Student: The target is a STAS/SEC14 domain-containing protein from Celeribacter baekdonensis.

Target sequence: MIRIDTLNDTALAVTLEGNITSDDIKVVETALEPMLQRPAPYGLMVDLTGFSDFTAGALFEDFRYEMSLIRRWNEFHHMSIVTDRNWVGTWVGMIQPLFPKIEIKLFGPDQRAEARAFAASVTSAPVT

Starting antibody Fv: VH: EVQLQQSGPDLVKPGASVKISCKTSGYTFTDYLMHWVKQSHGKSLEWIGGILPLTGKASYNQKFKDKATMTVDKSSSTGYMELRSLTSEDSAVYYCTRGGSGFFKGFVFGYWGQGTLVTVSS VL: DIQMTQTTSSLSASLGDRVTITCSASQGIDKGLNWYQQKPDGTVKLLIYYASKLQSGVPSRFSGSGSGTDYSLTISNLEPEDIATYYCQQDYSEPLTFGGGTKLEIK

Here is the predicted structure of the unmutated complex.
Amino acid sequence: MIRIDTLNDTALAVTLEGNITSDDIKVVETALEPMLQRPAPYGLMVDLTGFSDFTAGALFEDFRYEMSLIRRWNEFHHMSIVTDRNWVGTWVGMIQPLFPKIEIKLFGPDQRAEARAFAASVTSAPVT
Amino acid sequence: EVQLQQSGPDLVKPGASVKISCKTSGYTFTDYLMHWVKQSHGKSLEWIGGILPLTGKASYNQKFKDKATMTVDKSSSTGYMELRSLTSEDSAVYYCTRGGSGFFKGFVFGYWGQGTLVTVSS
Amino acid sequence: DIQMTQTTSSLSASLGDRVTITCSASQGIDKGLNWYQQKPDGTVKLLIYYASKLQSGVPSRFSGSGSGTDYSLTISNLEPEDIATYYCQQDYSEPLTFGGGTKLEIK
């Protein structure tokens, strides 16, 4: 299951719970569409603490959607990740050179309010 | 069809260096983490570190950060691990492994090379 | 670091037996637990990931279970090719760590 919270016009929070299906991935795609019609930059929070696994269909849909956005990932300037697993930070460090405009911050399960604020702050950043 | 083919065994002297290769086939080399694992003389396995070939960025087990250097050559789909300042404690079998698909399985060792025996002797 | 303990280092069983190999973690690892088989020739392969998910191409006689700190691998009908050493590994937290292994021998 995926839960979506709209933080503001350019920022969303996505919570992954249990096993993620292809229908769940389509929920994320649908929720992102209105935000992506607005001018960049965007913010995103992803909460991984409740995540169990993907179904085979969900892996295909996730890959397909990621590829459709490949040129737009640098339009996301603030990304917060809520996790209790330290290997997430290792992944972030390994992929960071691909996403030089994205500021990625990790938060523990007790820091969700800070994670939401960081993702949402992209709209309060100076428009210069 | 996923294959990780490692270089042959090495007999080396204390204080020298050795570089182990891991040539891959049957998958897109840049899309998966490559890990290295040490197995000392019938003992348990130890994770040395992992590298993402796409970016060349690596993460090391703190125990090995001053011993091992992992690199990749994307044009040959080959990973490397260099062990330096060798001592008898470094005598072991070394494996390269490939992580699983996707973000959440990167630290699951899905496929293994055949292992490379390194023997350090005077 | 998270210590992984396989208290049984060697285990003997007869063909056709149900065999259970246990693994415990020094803290909760939330099913971030994988099982590997190492044959006598040194060949290693993944059997089980995420505590209970069967890797593609692995016979269904292998199964995994557990949660929190305690995990197990079960072989429901022991076959001759199952002579190997079995390792657990946690992928919850770096550094990734392995159990000491359980060597399975056939009587």

Tutor: Every structure and binding outcome we discuss is a computational prediction, not a measurement.

Student: Numbering sequentially along each chain, the first step makes heavy-chain F104I and F107H. Phe104 lies against the target's Leu48, Phe51 and Phe54, and Phe107 against its Trp87, Thr90 and Trp91. What happens?

Tutor: Predicted affinity falls sharply, and the complex has no reliable placement. These hydrophobic patches probably need large rings, with isoleucine too small or histidine too polar. We keep the starting design.

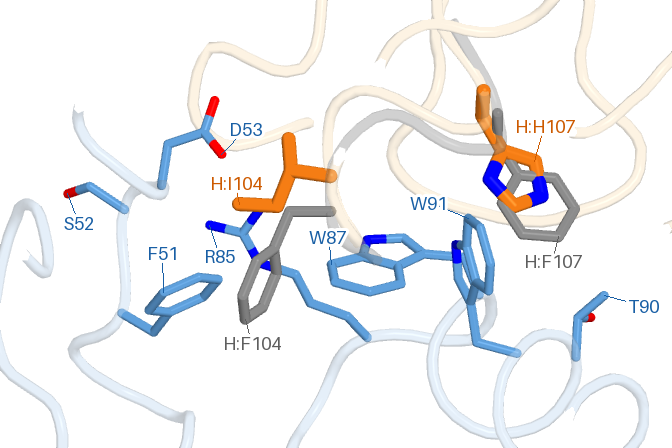
Heavy-chain F104I and F107H near target Phe51, Trp87 and Trp91, with old side chains gray, new ones orange and target residues blue. Here and below, any dashes link polar atoms that lie close in one sampled model; only those that persist from model to model count as bonds in the text.

Student: What about heavy-chain T55H with light-chain Y92K? Thr55 hydrogen-bonds to the backbone of target Met94 and touches Leu98. Tyr92 rests on target Asp84 and Arg85, hydrogen-bonding to the aspartate.

Tutor: That is a large predicted loss, again without a trustworthy pose. Histidine may not reproduce threonine's short hydrogen bond, and lysine would bring positive charge near Arg85, but either could be responsible.

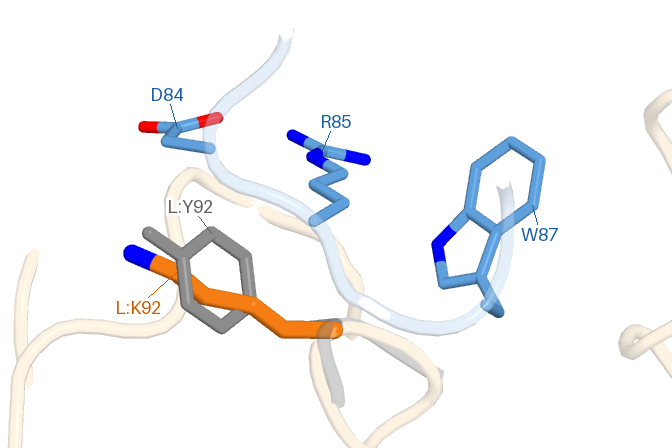
Light-chain Y92K, laid onto the earlier pose, beside target Asp84 and Arg85.

Student: Next come heavy-chain L52F and F104Y. Leu52 contacts target Trp91 and Met94, while Phe104 sits on the patch around Phe51 and Phe54.

Tutor: The modelled interaction gets stronger, and both changes carry forward. Phe52 keeps leucine's partners and also reaches target Ile95. Tyr104 gives up Leu48 but stays on the phenylalanines and hydrogen-bonds to target Asp53. A ring tipped with a hydroxyl plausibly suits a hydrophobic patch with an acidic edge, though the changes share the credit.

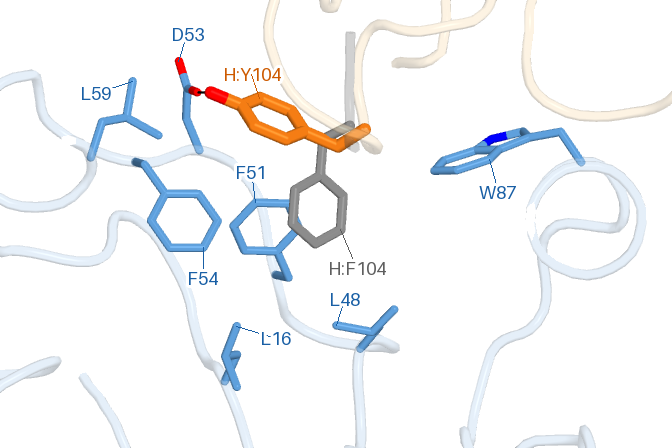
Heavy-chain F104Y among target Phe51, Asp53 and Phe54.

Student: Now heavy-chain T30D and light-chain E94I. Thr30 has no lasting target contact. Glu94 touches and hydrogen-bonds to target Thr90, and its backbone bonds to Asn86.

Tutor: Predicted affinity rises, making this the best design so far. Asp30 forms a salt bridge with target Arg64, and neighboring heavy-chain Asp31 now meets Asp62 and Phe63. Ile94 loses the Thr90 bond but keeps the backbone one and nestles against Asn86 and Trp87. The new charge pair could help, as could a nonpolar side chain beside tryptophan.

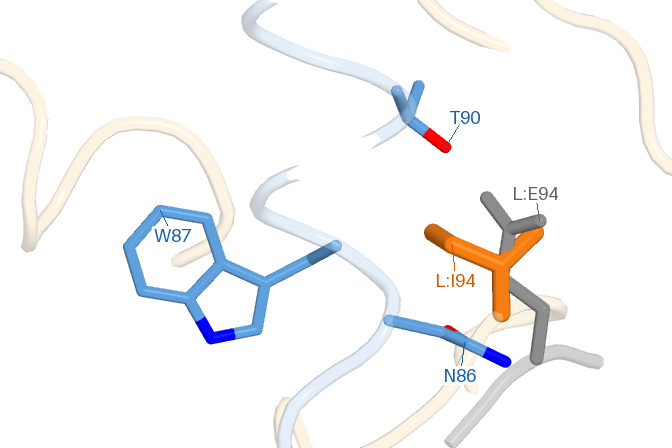
Light-chain E94I with target Asn86, Trp87 and Thr90.

Student: And heavy-chain I51L with T55Y? Ile51 only grazes target Met94, while Thr55 bonds to its backbone.

Tutor: The pair is predicted to impair binding, and the antibody adopts a different pose. Leu51 makes no lasting contact, while Tyr55 bonds to the backbone of target Ile70 and lies against Asn74 and Phe99. A bulky ring may not fit where threonine did. Neither change stays.

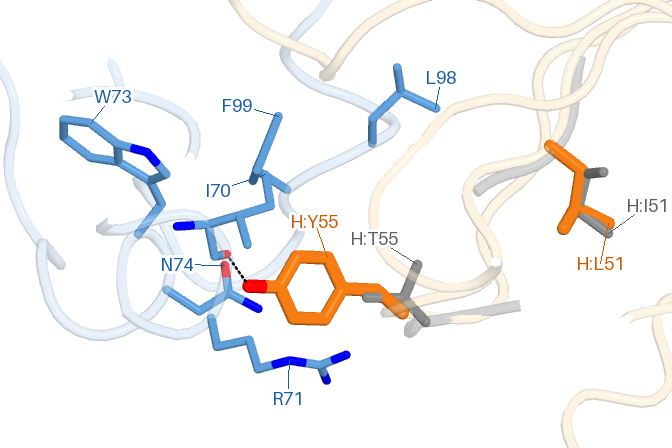
Heavy-chain T55Y and I51L near target Ile70, Asn74 and Phe99, with the old binder laid onto the new pose.

Student: Heavy-chain G110A and light-chain L96P alter residues with no steady hold on the target. Does that matter?

Tutor: Predicted affinity is lower, so both are dropped. The new residues stay off the target too, but contacts disappear elsewhere, including light-chain Tyr92's bond to target Asp84. Replacing glycine or introducing proline restricts the backbone, so I suspect altered loop shapes.

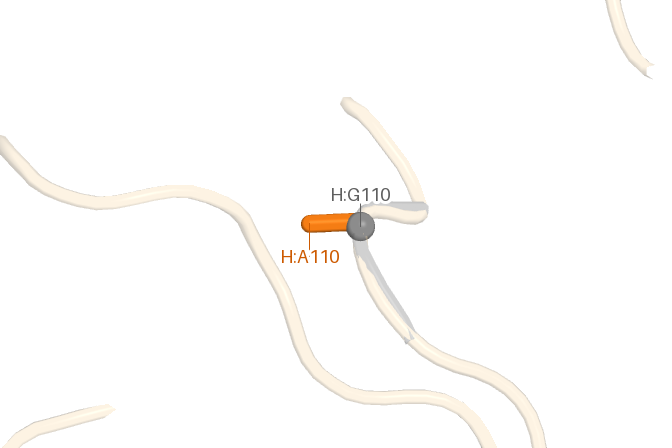
Heavy-chain G110A, with no target residue close enough to draw.

Student: How about heavy-chain F52Y and S101G? In the best design so far, Phe52 touches target Phe63, Trp91, Met94 and Ile95, and Ser101 touches Glu61.

Tutor: The modelled interaction gets much weaker. Tyr52 keeps the same partners, Gly101 hardly reaches Glu61, and heavy-chain Asp31 and Leu54 lose target Phe63. The hydroxyl may be unwelcome in such nonpolar surroundings, or glycine may loosen CDR-H3.

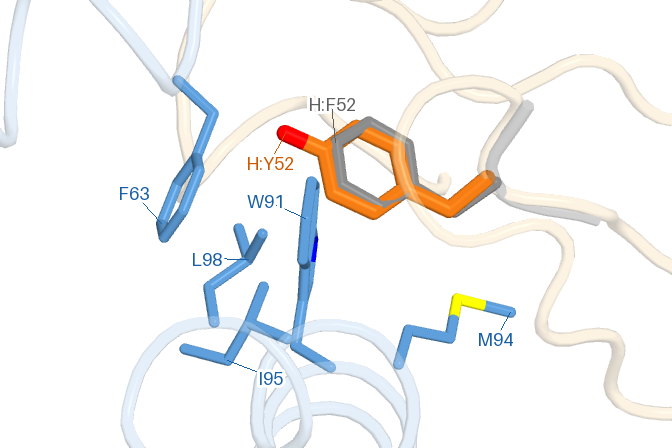
Heavy-chain F52Y among target Phe63, Trp91, Met94 and Ile95.

Student: The next step pairs heavy-chain K57W with light-chain Y50Q. Lys57 lies along target Met94 and Pro97, and Tyr50 against target Ser52.

Tutor: Predicted affinity drops steeply. With no dependable pose, I can only suggest that tryptophan is too bulky to replace a flexible lysine, or that glutamine lacks tyrosine's flat packing surface.

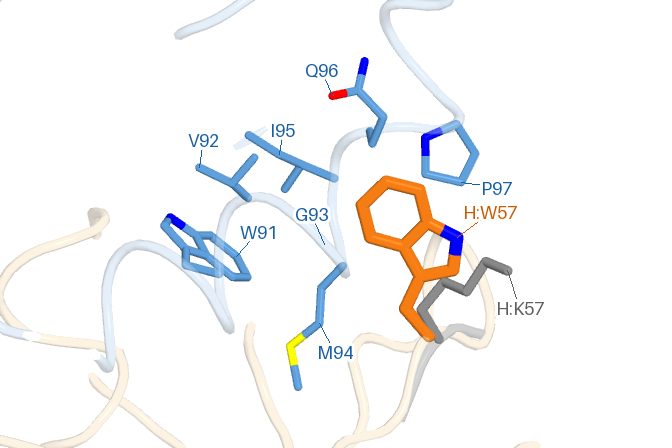
Heavy-chain K57W, laid onto the earlier pose, near target Met94 and Pro97.

Student: What do heavy-chain Y32R and G102V do? Tyr32 contacts target Glu61 and Asp62 and bonds to Glu61's backbone. Gly102 just brushes Glu61 and Glu66.

Tutor: They bring a large predicted loss. Arg32 does form a salt bridge with Glu61, and Val102 reaches target Phe63 and Trp91. However, heavy-chain Leu33 and Phe52 both lose Trp91. Valine may displace better packing, so attractive new contacts can come at a cost.

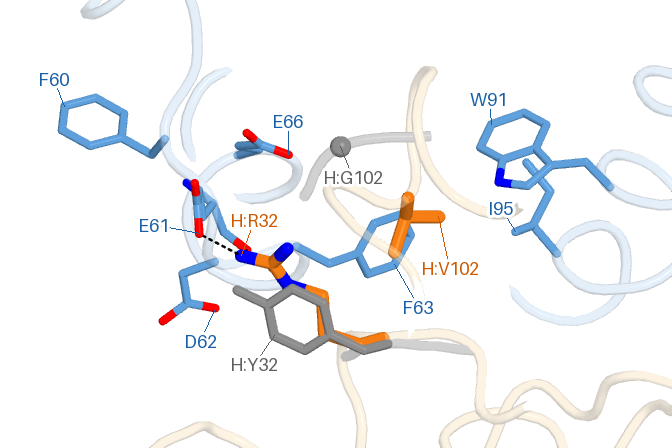
Heavy-chain Y32R and G102V near target Glu61, Asp62, Phe63 and Trp91.

Student: Then there are heavy-chain Y104M and light-chain Y49R. Both tyrosines hydrogen-bond to target Asp53, and Tyr104 also rests on Phe51 and Phe54.

Tutor: Predicted affinity falls. Met104 keeps the phenylalanines and touches target Trp87, but loses the Asp53 bond. Arg49, in the framework, forms a salt bridge with Asp53, which apparently cannot compensate. Position 104 may prefer a ring, although neither methionine nor isoleucine appears alone.

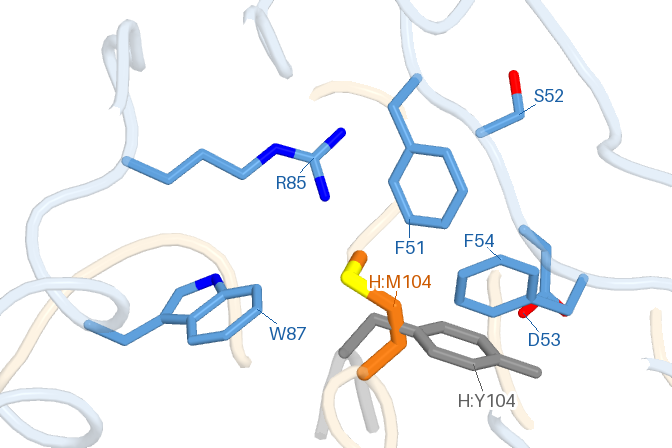
Heavy-chain Y104M near target Phe51, Asp53, Phe54 and Trp87.

Student: What of heavy-chain G56D and G100L? Neither glycine makes a consistent target contact.

Tutor: This is a predicted gain, and both join the best design so far. Asp56 stays off the target and Leu100 only skims Glu61, so their own contacts explain little. Nearby, heavy-chain Asp31 gains a bond to the backbone of target Arg64, Tyr32 moves its backbone bond from Glu61 to Asp62, and Phe103 trades Phe54 for Phe63. Replacing the glycines may steady the loops in a more favorable arrangement.

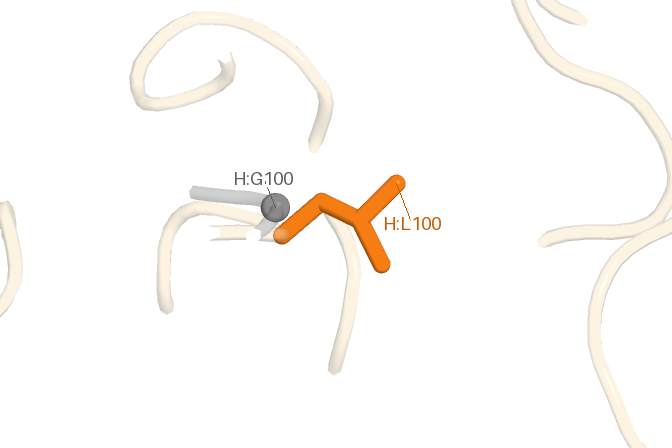
Heavy-chain G100L, with no target residue within drawing range.

Student: Now heavy-chain G106L comes with light-chain L96P. Neither original residue steadily touches the target.

Tutor: Predicted affinity is much lower. Leu106 reaches target Trp87 and Trp91 while Pro96 remains out of contact, but heavy-chain Asp31 loses Phe63 and its bond to Arg64's backbone. Leucine may crowd the interface, or proline may distort CDR-L3.

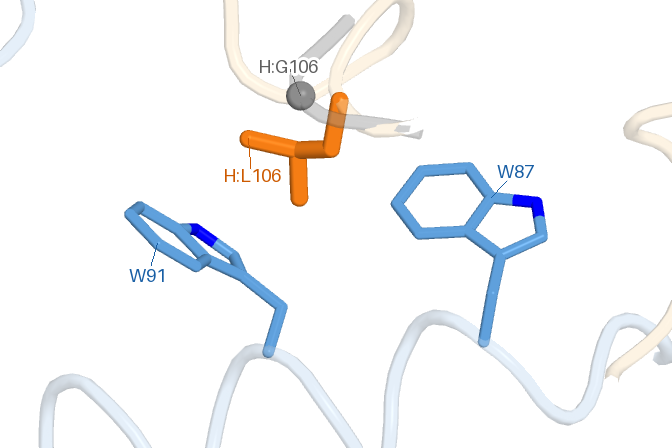
Heavy-chain G106L against target Trp87 and Trp91.

Student: Heavy-chain G110A and light-chain L96P return, now on the design carrying Asp56 and Leu100. Gly110 and Leu96 still sit clear of the target.

Tutor: This time the predicted loss is large. Neither replacement makes steady contact, yet heavy-chain Asp31 loses target Asp62, Phe63 and the Arg64 backbone bond. Every variant with L96P fares worse, which makes proline a suspect, but it always has a companion change.

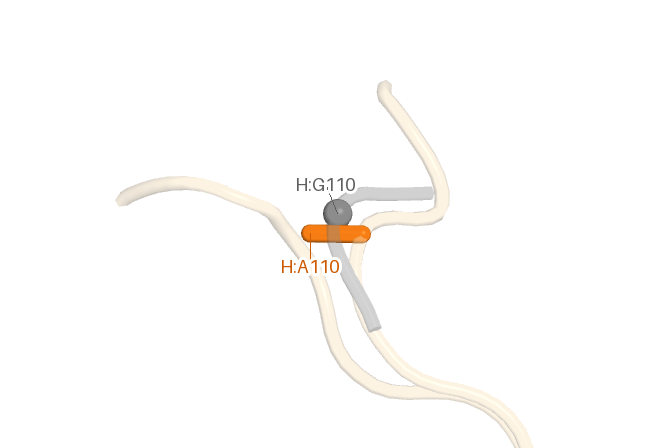
Heavy-chain G110A, with no target residue near enough to show.

Student: What about heavy-chain D31V and F52N? Asp31 lies against target Asp62, Phe63 and Arg64, with a salt bridge and a backbone bond to the arginine, though Asp62 shares its charge. Phe52 sits among target Phe63, Trp91, Met94 and Ile95.

Tutor: They are predicted to impair binding severely, and the pose changes. Val31 ends up on target Ile70, and Asn52 bonds to Leu98's backbone. Giving up both a charge pair and a well-packed ring probably outweighs any relief from repulsion.

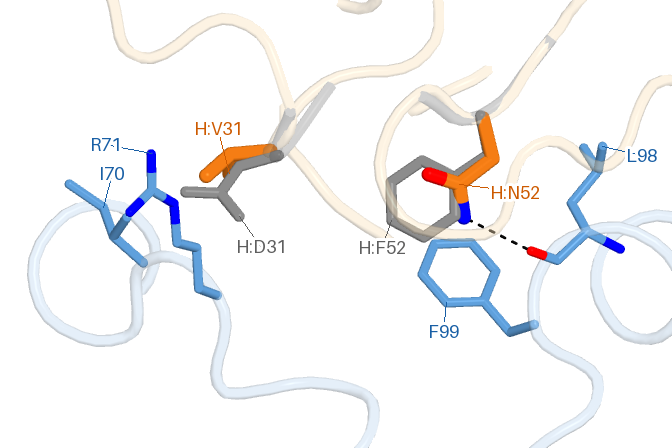
Heavy-chain F52N and D31V near target Ile70 and Leu98, with the old binder laid onto the new pose.

Student: Next are heavy-chain T28V and light-chain I94V. Thr28 is at the fringe of target Asp62 and Arg64. Ile94 now touches target Trp87 and Thr90, its backbone bonding to Asn86.

Tutor: Predicted affinity is essentially unchanged, and the best design so far stands. Each valine reproduces its predecessor's contacts, suggesting that either branched nonpolar side chain serves at light-chain 94.

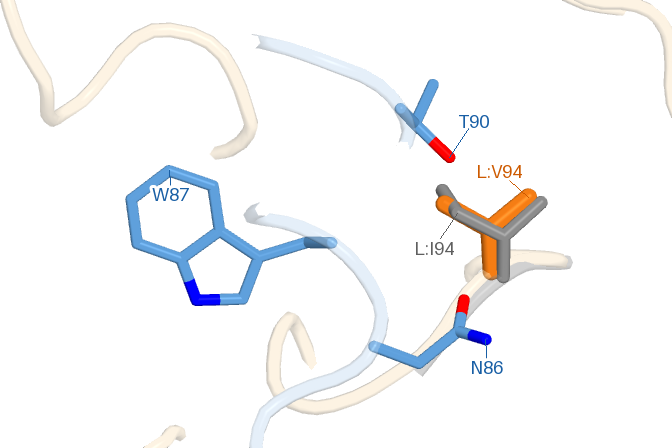
Light-chain I94V with target Asn86, Trp87 and Thr90.

Student: And heavy-chain L54Q with R98S? Leu54 contacts target Phe63, Arg64 and Leu98, whereas Arg98 has no stable target partner.

Tutor: The modelled interaction becomes far weaker as the pose shifts. Gln54 retains only a glancing contact with Leu98, Ser98 stays off the target, and heavy-chain Asp31 loses Asp62 and Phe63. Glutamine is likely too polar here, and the arginine may support the base of CDR-H3.

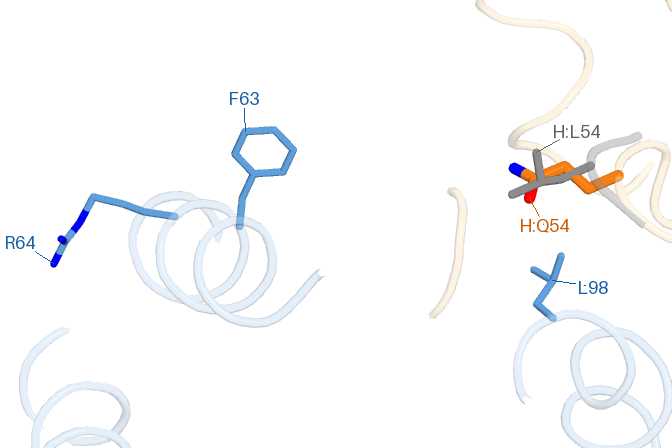
Heavy-chain L54Q near target Phe63, Arg64 and Leu98.

Student: How do heavy-chain Y32N and L33K fare? Tyr32 rests on target Glu61 and Asp62, hydrogen-bonding to the latter, and Leu33 lies on target Trp91 and Met94.

Tutor: Predicted affinity falls a long way, and no convincing pose emerges. Asparagine may be too short to replace tyrosine, and lysine would put a charge against a hydrophobic surface.

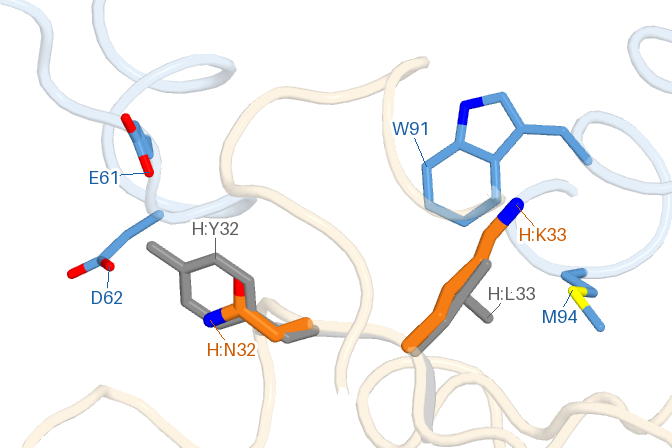
Heavy-chain L33K and Y32N, laid onto the earlier pose, near target Glu61, Asp62, Trp91 and Met94.

Student: Which design comes out best overall?

Tutor: The one with heavy-chain T30D, L52F, G56D, G100L and F104Y, plus light-chain E94I. Its interface is confidently modelled, and its predicted affinity is much higher than the starting design's.

Final design: VH: EVQLQQSGPDLVKPGASVKISCKTSGYTFDDYLMHWVKQSHGKSLEWIGGIFPLTDKASYNQKFKDKATMTVDKSSSTGYMELRSLTSEDSAVYYCTRGLSGFYKGFVFGYWGQGTLVTVSS VL: DIQMTQTTSSLSASLGDRVTITCSASQGIDKGLNWYQQKPDGTVKLLIYYASKLQSGVPSRFSGSGSGTDYSLTISNLEPEDIATYYCQQDYSIPLTFGGGTKLEIK

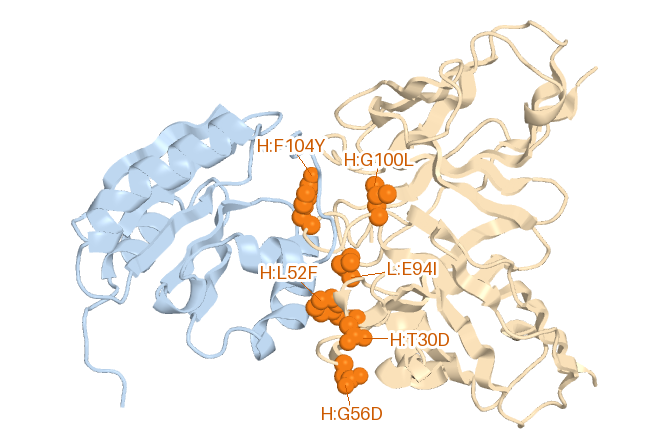
The whole final complex, with the target pale blue, the binder pale orange and side chains that differ from the start as orange spheres.

Student: So what does this target want from a binder?

Tutor: The predictions favor nonpolar cover for its helical surface around Trp87, Trp91, Met94 and Leu98, and for Phe63. Heavy-chain Leu33, Phe52, Leu54, Phe103 and Phe107 provide it, along with isoleucine or valine at light-chain 94. Small, polar heavy-chain Thr55 bonds to the backbone of target Met94, with Lys57 lying alongside.

At the edges, they favor matched polar groups. Heavy-chain Asp30 and Asp31 face target Arg64, Tyr32 meets Asp62, and Tyr104 combines packing on Phe51 and Phe54 with a bond to Asp53. Heavy-chain Lys105 and light-chain Lys53 also pair with that aspartate, while light-chain Asp30 and residues 91 to 94 hold the target from Asp84 to Trp87.

They disfavor polar replacements at heavy-chain 33, 52 and 54, removing rings at 32, 104 and 107, extra bulk at 55, 57, 102 and 106, and proline at light-chain 96. Because the changes come in pairs, each of these preferences remains an inference.